# Editing a minibinder against a FLYWCH-type domain

The binder covers a patch of β-strands and flanking, largely basic loops on a FLYWCH-type domain-containing protein from Ditrysia. All structures and binding outcomes described here are computed, and none is measured.

Target sequence: MILLATYITLTRGTRLLLLNEYTYSKSGPIRAGGFRYSCSSVHKGCKAHVHVSRDDLILLAATEHNHEPTTYITLTRGTKLLLLNEYTYFKSGYVRAGGSRYSCSSVHKGCKAHLHISKEDVITLAVTEHCHPPSKYIRTKSGLYMKV

Starting binder, 65 residues: SEIEELIEEYRREIRQQFRGMREFFRRGYEEDGYYVDYENAMEHFRDKFLDIVEDFLRRLLEILQ

Here is the predicted structure of the unmutated complex.
Amino acid sequence: MILLATYITLTRGTRLLLLNEYTYSKSGPIRAGGFRYSCSSVHKGCKAHVHVSRDDLILLAATEHNHEPTTYITLTRGTKLLLLNEYTYFKSGYVRAGGSRYSCSSVHKGCKAHLHISKEDVITLAVTEHCHPPSKYIRTKSGLYMKV
Amino acid sequence: SEIEELIEEYRREIRQQFRGMREFFRRGYEEDGYYVDYENAMEHFRDKFLDIVEDFLRRLLEILQ
Repeated sequence: MILLATYITLTRGTRLLLLNEYTYSKSGPIRAGGFRYSCSSVHKGCKAHVHVSRDDLILLAATEHNHEPTTYITLTRGTKLLLLNEYTYFKSGYVRAGGSRYSCSSVHKGCKAHLHISKEDVITLAVTEHCHPPSKYIRTKSGLYMKV
Repeated sequence: SEIEELIEEYRREIRQQFRGMREFFRRGYEEDGYYVDYENAMEHFRDKFLDIVEDFLRRLLEILQ
């Protein structure tokens, strides 16, 4: 089965590979003439990675992660957030061209990170440089999340 | 004292949160053409203020035990 890589583009020109709700960053060339993409959480010990050909075909995918995927979470107070690569974002507005803007939960600290999400729940723009560490959340028995 | 340090940390966090909230709404619609979702943003900031209060109270009770 042939799988094409799907990417999201950061405003500084870097692309992240998106596969099954996880993101991967380019980490180097491979002998076969393509690139290795390591999970964005490699600095936290995640070993997941993907090899992609020059034609953007997925050659190998080692997808055992040690952390939660990108997803929407609901807090115990009822607020809904988007979780991407350990950071959370709240819906802060609407994009004139269509879709929604999600701003980092820590915007009060001056964080400029944000995402644009289409009506089909596709990330269309991602500014993911944060000026702070991620917050920690736990999933309660009800399935709702709580900051710790 | 430990309590005085905690109170000062709480004051700094409240000021930062309020300043950040004001700045967020002041900047409003400016680039790339988007509209602020005022209701949802206010709910978000309310939750952040509550996080600060609850953390302060929890840590204060730990000191007073």

A short binder strand and its adjoining loops pair with the target backbone at Ser92, Tyr94 and Arg96. Two binder helices cover target Phe90, Val107 and nearby residues, and the second extends to Arg77. Each trial edits the best design so far, called the parent.

## 1. Y35E

Y35E, in the binder strand, gives a predicted gain and is carried forward. Glutamate gives up the tyrosine's packing against target Arg96 but keeps the backbone hydrogen bond to Tyr94, while binder Tyr34 gains hydrogen bonds and packing with target Ser92. The benefit may come from a better-seated strand or from added negative charge near a basic surface.

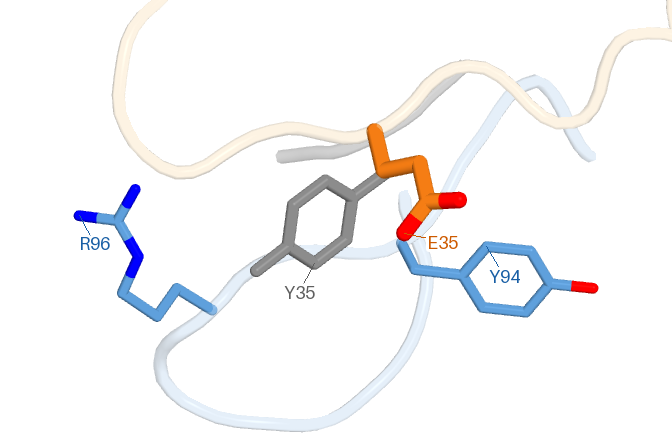
Y35E is shown with the old side chain in gray, the new one in orange, and target Tyr94 and Arg96 in blue. Only one of the repeated predictions is pictured each time, with dashes for its possible hydrogen bonds; the text goes by what most predictions agree on, which may be fewer bonds.

## 2. N40D

With N40D in helix 2, the design underperforms the parent in silico. Asparagine hydrogen-bonds to the backbone of target Lys91, whereas aspartate only rests against that residue, plausibly because it lacks the amide donor. Binder Tyr34 also loses contacts with target Gly93 and Tyr94.

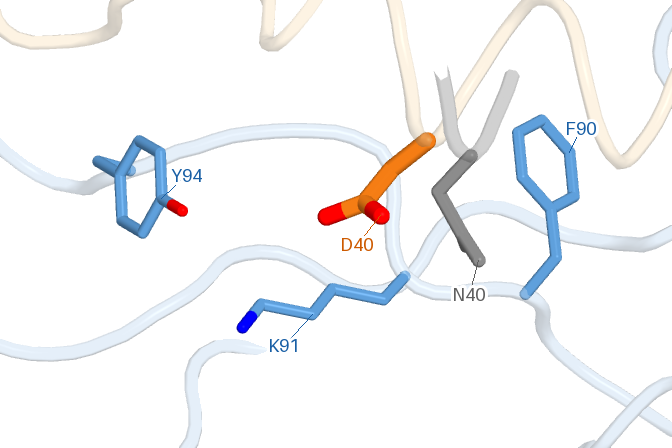
N40D appears beside target Phe90, Lys91 and Tyr94.

## 3. L50I

The helix 2 edit L50I leaves the prediction essentially unchanged, and the parent stays. Both isomers lie against target Arg77, which suggests that this contact tolerates either branching pattern.

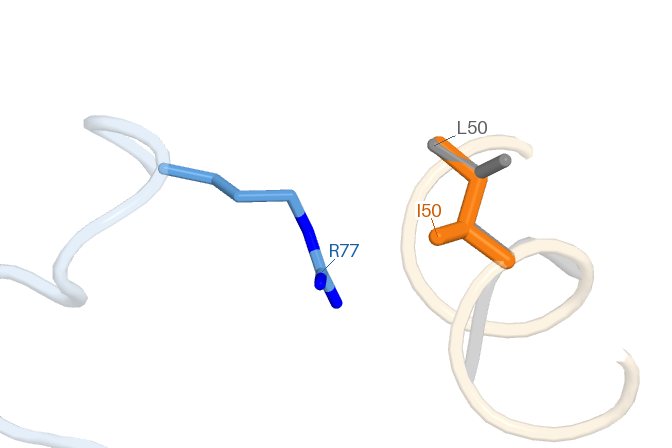
L50I is shown with target Arg77.

## 4. D32E+F45Y

D32E+F45Y produces a large predicted loss. Lengthening the acid at loop position 32 breaks its salt bridge with target Arg96. In helix 2, Phe45 sits against target Val107, but tyrosine only grazes Val107 and His108, perhaps because its hydroxyl suits a nonpolar contact poorly. Binder Asp47 also loses its salt bridge to target Arg77. Either edit could be responsible.

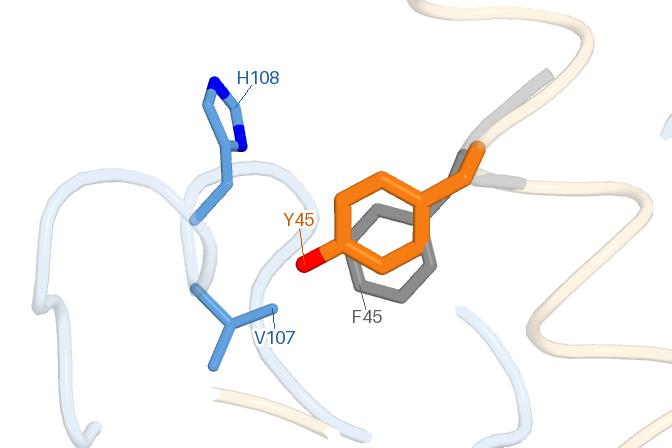
F45Y is drawn near target Val107 and His108.

## 5. A41L+E43R

The helix 2 pair A41L+E43R is far inferior by the score. Leucine presses against target Phe90, which alanine hardly reaches, while position 43 stays at the fringe of target Thr79. Binder Phe24 loses its own Phe90 contact, and Tyr34 loses contacts along the target strand. Crowding by leucine and a charge reversal near a basic surface are both possible causes.

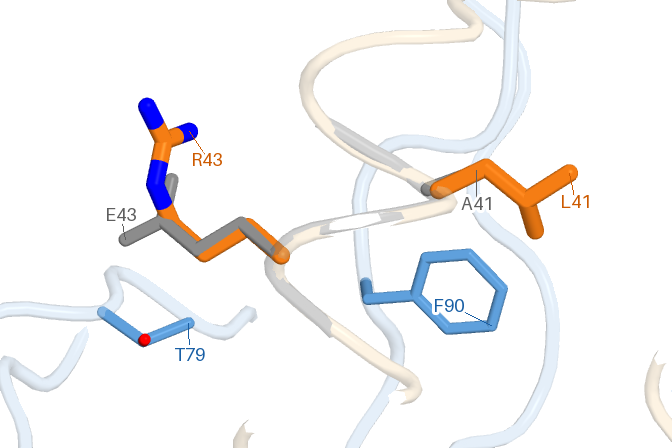
A41L+E43R is shown with target Thr79 and Phe90.

## 6. Q17L

Q17L, in helix 1, outperforms the parent in silico and is kept. Leucine forfeits glutamine's hydrogen bond to target His108 but still packs there, and binder Lys48 now meets the same histidine. Nonpolar cover of this ring appears to be worth more than the polar bond.

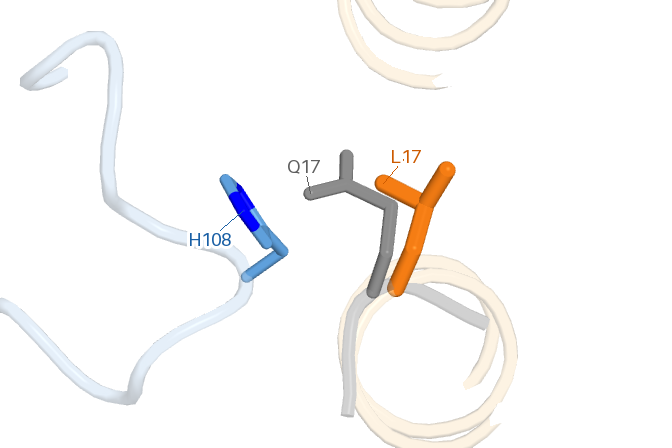
Q17L is seen next to target His108.

## 7. F24Y

A large predicted loss follows from F24Y in helix 1. Phenylalanine nestles among target Phe90, Ser92 and Val107. Tyrosine keeps Val107 and hydrogen-bonds to Ser92, but loses Phe90. Binder Asp32 also loses its salt bridge, and Tyr34 some of its strand contacts, so accommodating the hydroxyl may disturb the wider interface.

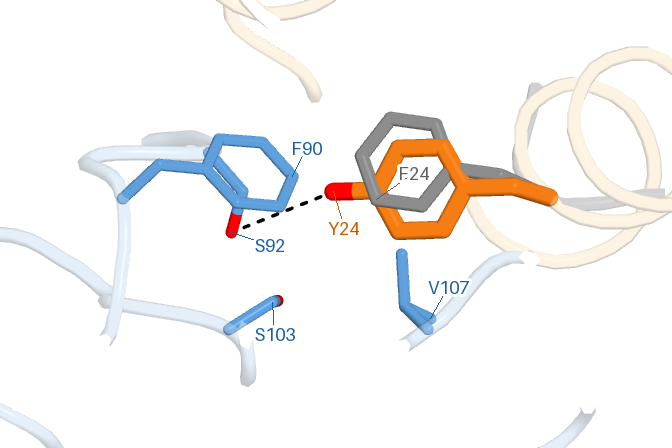
F24Y is shown among target Phe90, Ser92, Ser103 and Val107.

## 8. D37S

D37S, in the loop after the binder strand, is about level by the score and is not adopted. Serine retains backbone pairing with target Ser92 but drops aspartate's hydrogen bond and packing with Tyr94. Those contacts seem dispensable, as does the bond from binder Tyr34 to target Gly93, which also disappears.

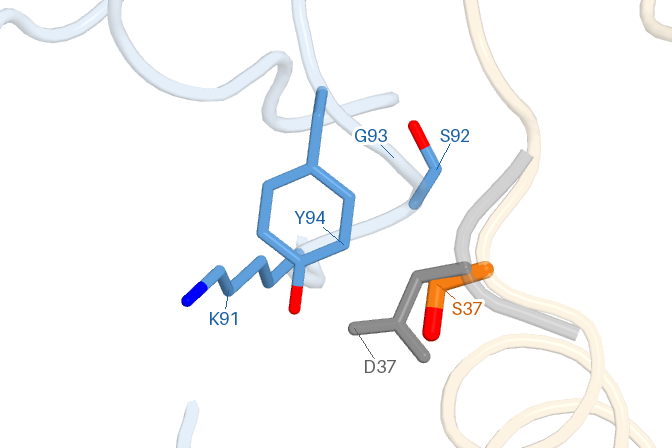
D37S appears alongside target Lys91, Ser92, Gly93 and Tyr94.

## 9. A41S+K48V

A41S+K48V, both in helix 2, is superior by the score and becomes the parent. Ser41 stays small while adding a hydrogen bond to the backbone of target Ser92. Val48 preserves packing with target His108 and removes a positive charge close to Lys147. Either change could explain the gain, which comes despite binder Asp47 losing its contacts with target Arg77.

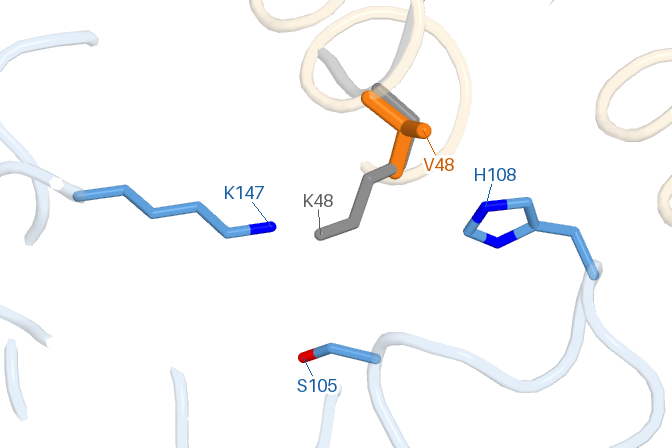
K48V is drawn with target Ser105, His108 and Lys147.

## 10. G33M

In the loop before the binder strand, G33M brings a predicted loss. Methionine lies against target Gly93 and Arg101, but glycine's backbone bond with Arg96 is gone, as are the hydrogen bonds from binder Tyr34 to target Ser92 and Gly93. Glycine probably permits a loop shape that a side chain disfavors.

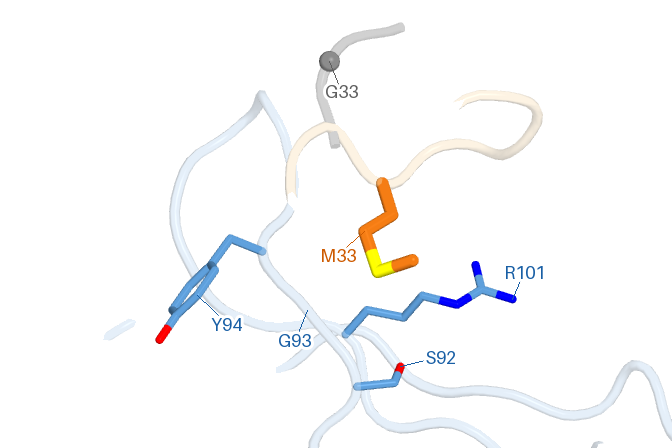
G33M is shown near target Ser92, Gly93, Tyr94 and Arg101, with the old binder overlaid on the new pose.

## 11. V48E

V48E makes no appreciable difference in silico, so valine remains in helix 2. Glutamate keeps the contact with target His108 and adds a salt bridge to Lys147. The cost of stripping water from the charges may offset their attraction.

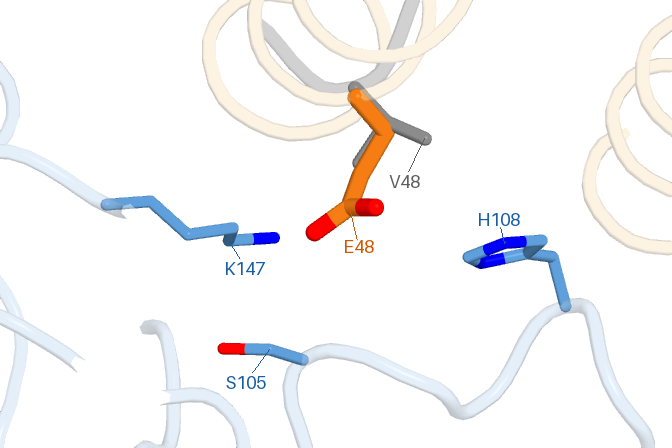
V48E appears with target Ser105, His108 and Lys147.

## 12. F24Q

F24Q underperforms in silico by a wide margin. Glutamine holds on to target Val107 but loses Phe90 and Ser92, and binder Tyr34 again sheds strand contacts. Together with F24Y, this suggests that the site prefers a fully nonpolar ring.

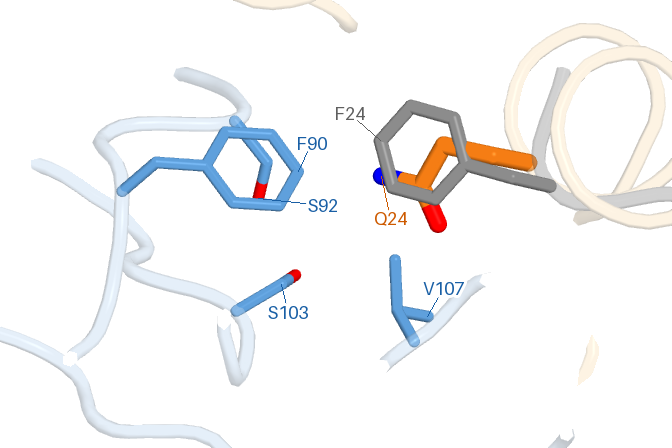
F24Q is drawn among target Phe90, Ser92, Ser103 and Val107.

## 13. D47Y

By the score, the helix 2 edit D47Y is inferior to the parent. Aspartate's hydrogen bond to target Thr79 gives way to ring packing against Arg77 and Thr79 and a bond to the Arg77 backbone. Binder Leu50 loses its contact with that arginine. This displacement, or the missing negative charge, may outweigh the new contacts.

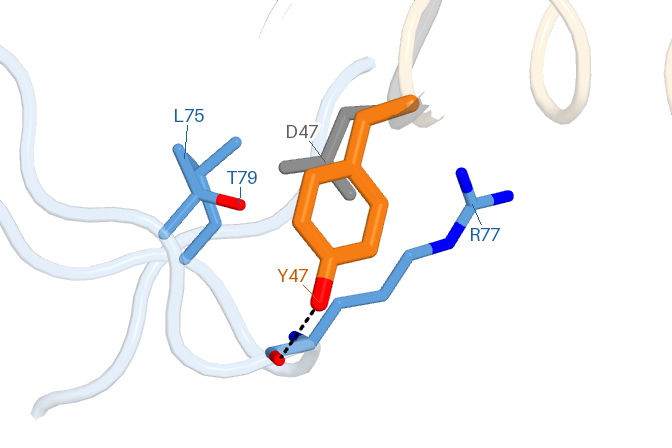
D47Y is shown beside target Leu75, Arg77 and Thr79.

## 14. E31P+G33V

The loop pair E31P+G33V results in a predicted loss. Proline removes the salt bridge to target Arg101, against which Val33 now rests. Backbone bonding to target Arg96 shifts from binder position 33 to positions 31 and 32, and binder Asp32 gains contacts with target Arg101 and His116. Binder Tyr34 loses the same hydrogen bonds as with G33M, consistent with a need for glycine, although proline may contribute.

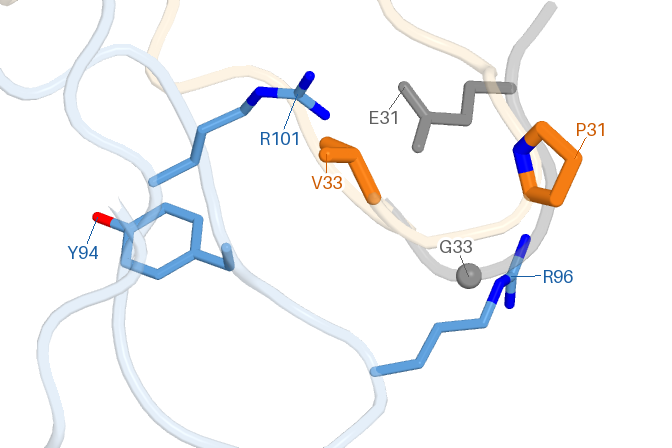
E31P+G33V appears near target Tyr94, Arg96 and Arg101, with the old binder superimposed on the new pose.

## 15. E35L+D51N

The design carrying E35L+D51N underperforms in silico. Leu35 maintains the strand's backbone bond to target Tyr94, while in helix 2, Asn51 reduces a salt bridge with target Arg77 to a hydrogen bond. Binder Asp47 switches from target Thr79 to Arg77, and binder Tyr34 loses some contacts. Removing two acids plausibly weakens attraction to the basic surface, but their shares are unresolved.

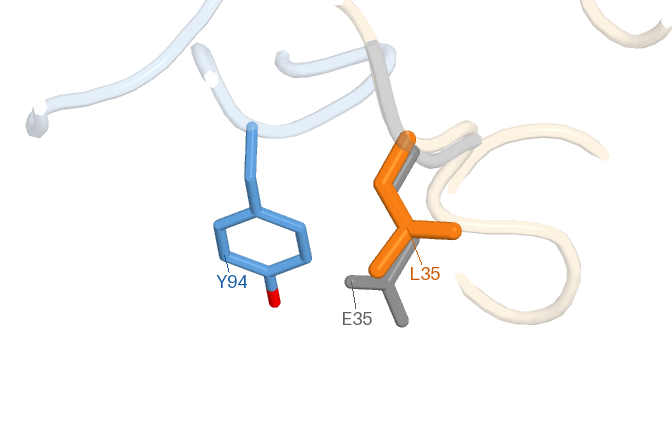
E35L is seen beside target Tyr94.

## 16. E31R+E54Q

E31R+E54Q is inferior by the score. In the loop, Arg31 finds no stable partner where glutamate bridges to target Arg101. In helix 2, Gln54 keeps only a hydrogen bond in place of the salt bridge to target Arg77. Binder Tyr34 also loses its hydrogen bonds. Poorer charge matching is a likely cause, though neither edit is tested alone.

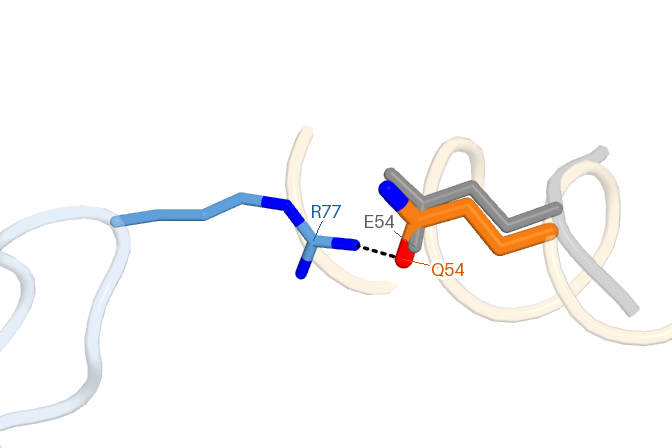
E54Q is drawn with target Arg77.

## 17. Y34T

For Y34T, in the binder strand, the prediction is a loss. Threonine contacts target Tyr94, Val95 and Arg101 but makes none of tyrosine's hydrogen bonds to Ser92 and Gly93, presumably because it is too short. New contacts from binder Asp32 to target Arg101 and His116 apparently do not compensate.

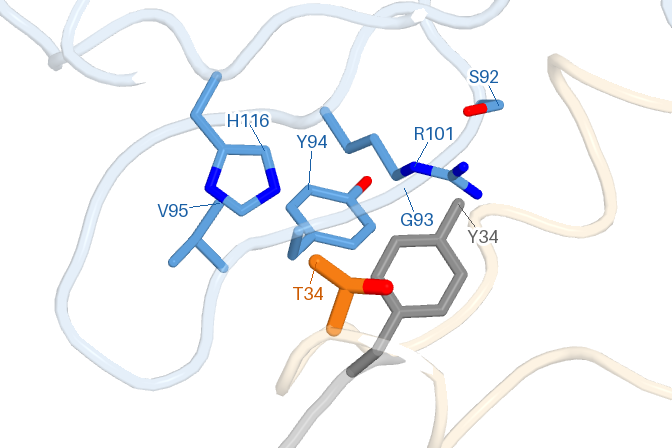
Y34T is shown with target Ser92, Gly93, Tyr94, Val95, Arg101 and His116.

## The resulting design

The best design comes from trial 9 and carries Q17L+Y35E+A41S+K48V. It is far superior to the start by the score, and its interface is predicted with confidence.

Final sequence: SEIEELIEEYRREIRQLFRGMREFFRRGYEEDGYEVDYENSMEHFRDVFLDIVEDFLRRLLEILQ

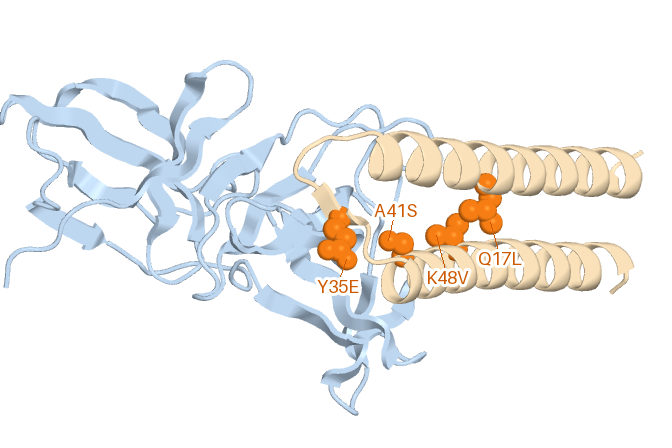
The final complex has the target in pale blue and the binder in pale orange, with side chains that differ from the start as orange spheres.

## What the target wants from a binder

The predictions favor backbone pairing along target Ser92 to Arg96, supported by glycine at binder position 33, tyrosine at 34 and asparagine at 40. Beside this strand, they favor phenylalanine at binder position 24 against target Phe90 and Val107, and leucine at 17 against His108. Paired edits suggest, less firmly, phenylalanine at 45, a small residue such as serine at 41, and no positive charge at 48, where valine and glutamate fare alike.

Around this core, the favored binder is acidic. Its Glu31 and Asp32 meet target Arg101 and Arg96, and its Asp51 and Glu54 meet target Arg77, though these four are tested only in paired edits. Acids are also preferred to tyrosine at binder positions 35 and 47, while position 37 tolerates serine and 50 tolerates isoleucine.

The predictions argue against polar groups at binder position 24, bulky side chains at 33 and shortening at 34. They also caution against removing the acids that face the target's arginines, or adding contacts at the expense of the Phe24 packing and the strand pairing.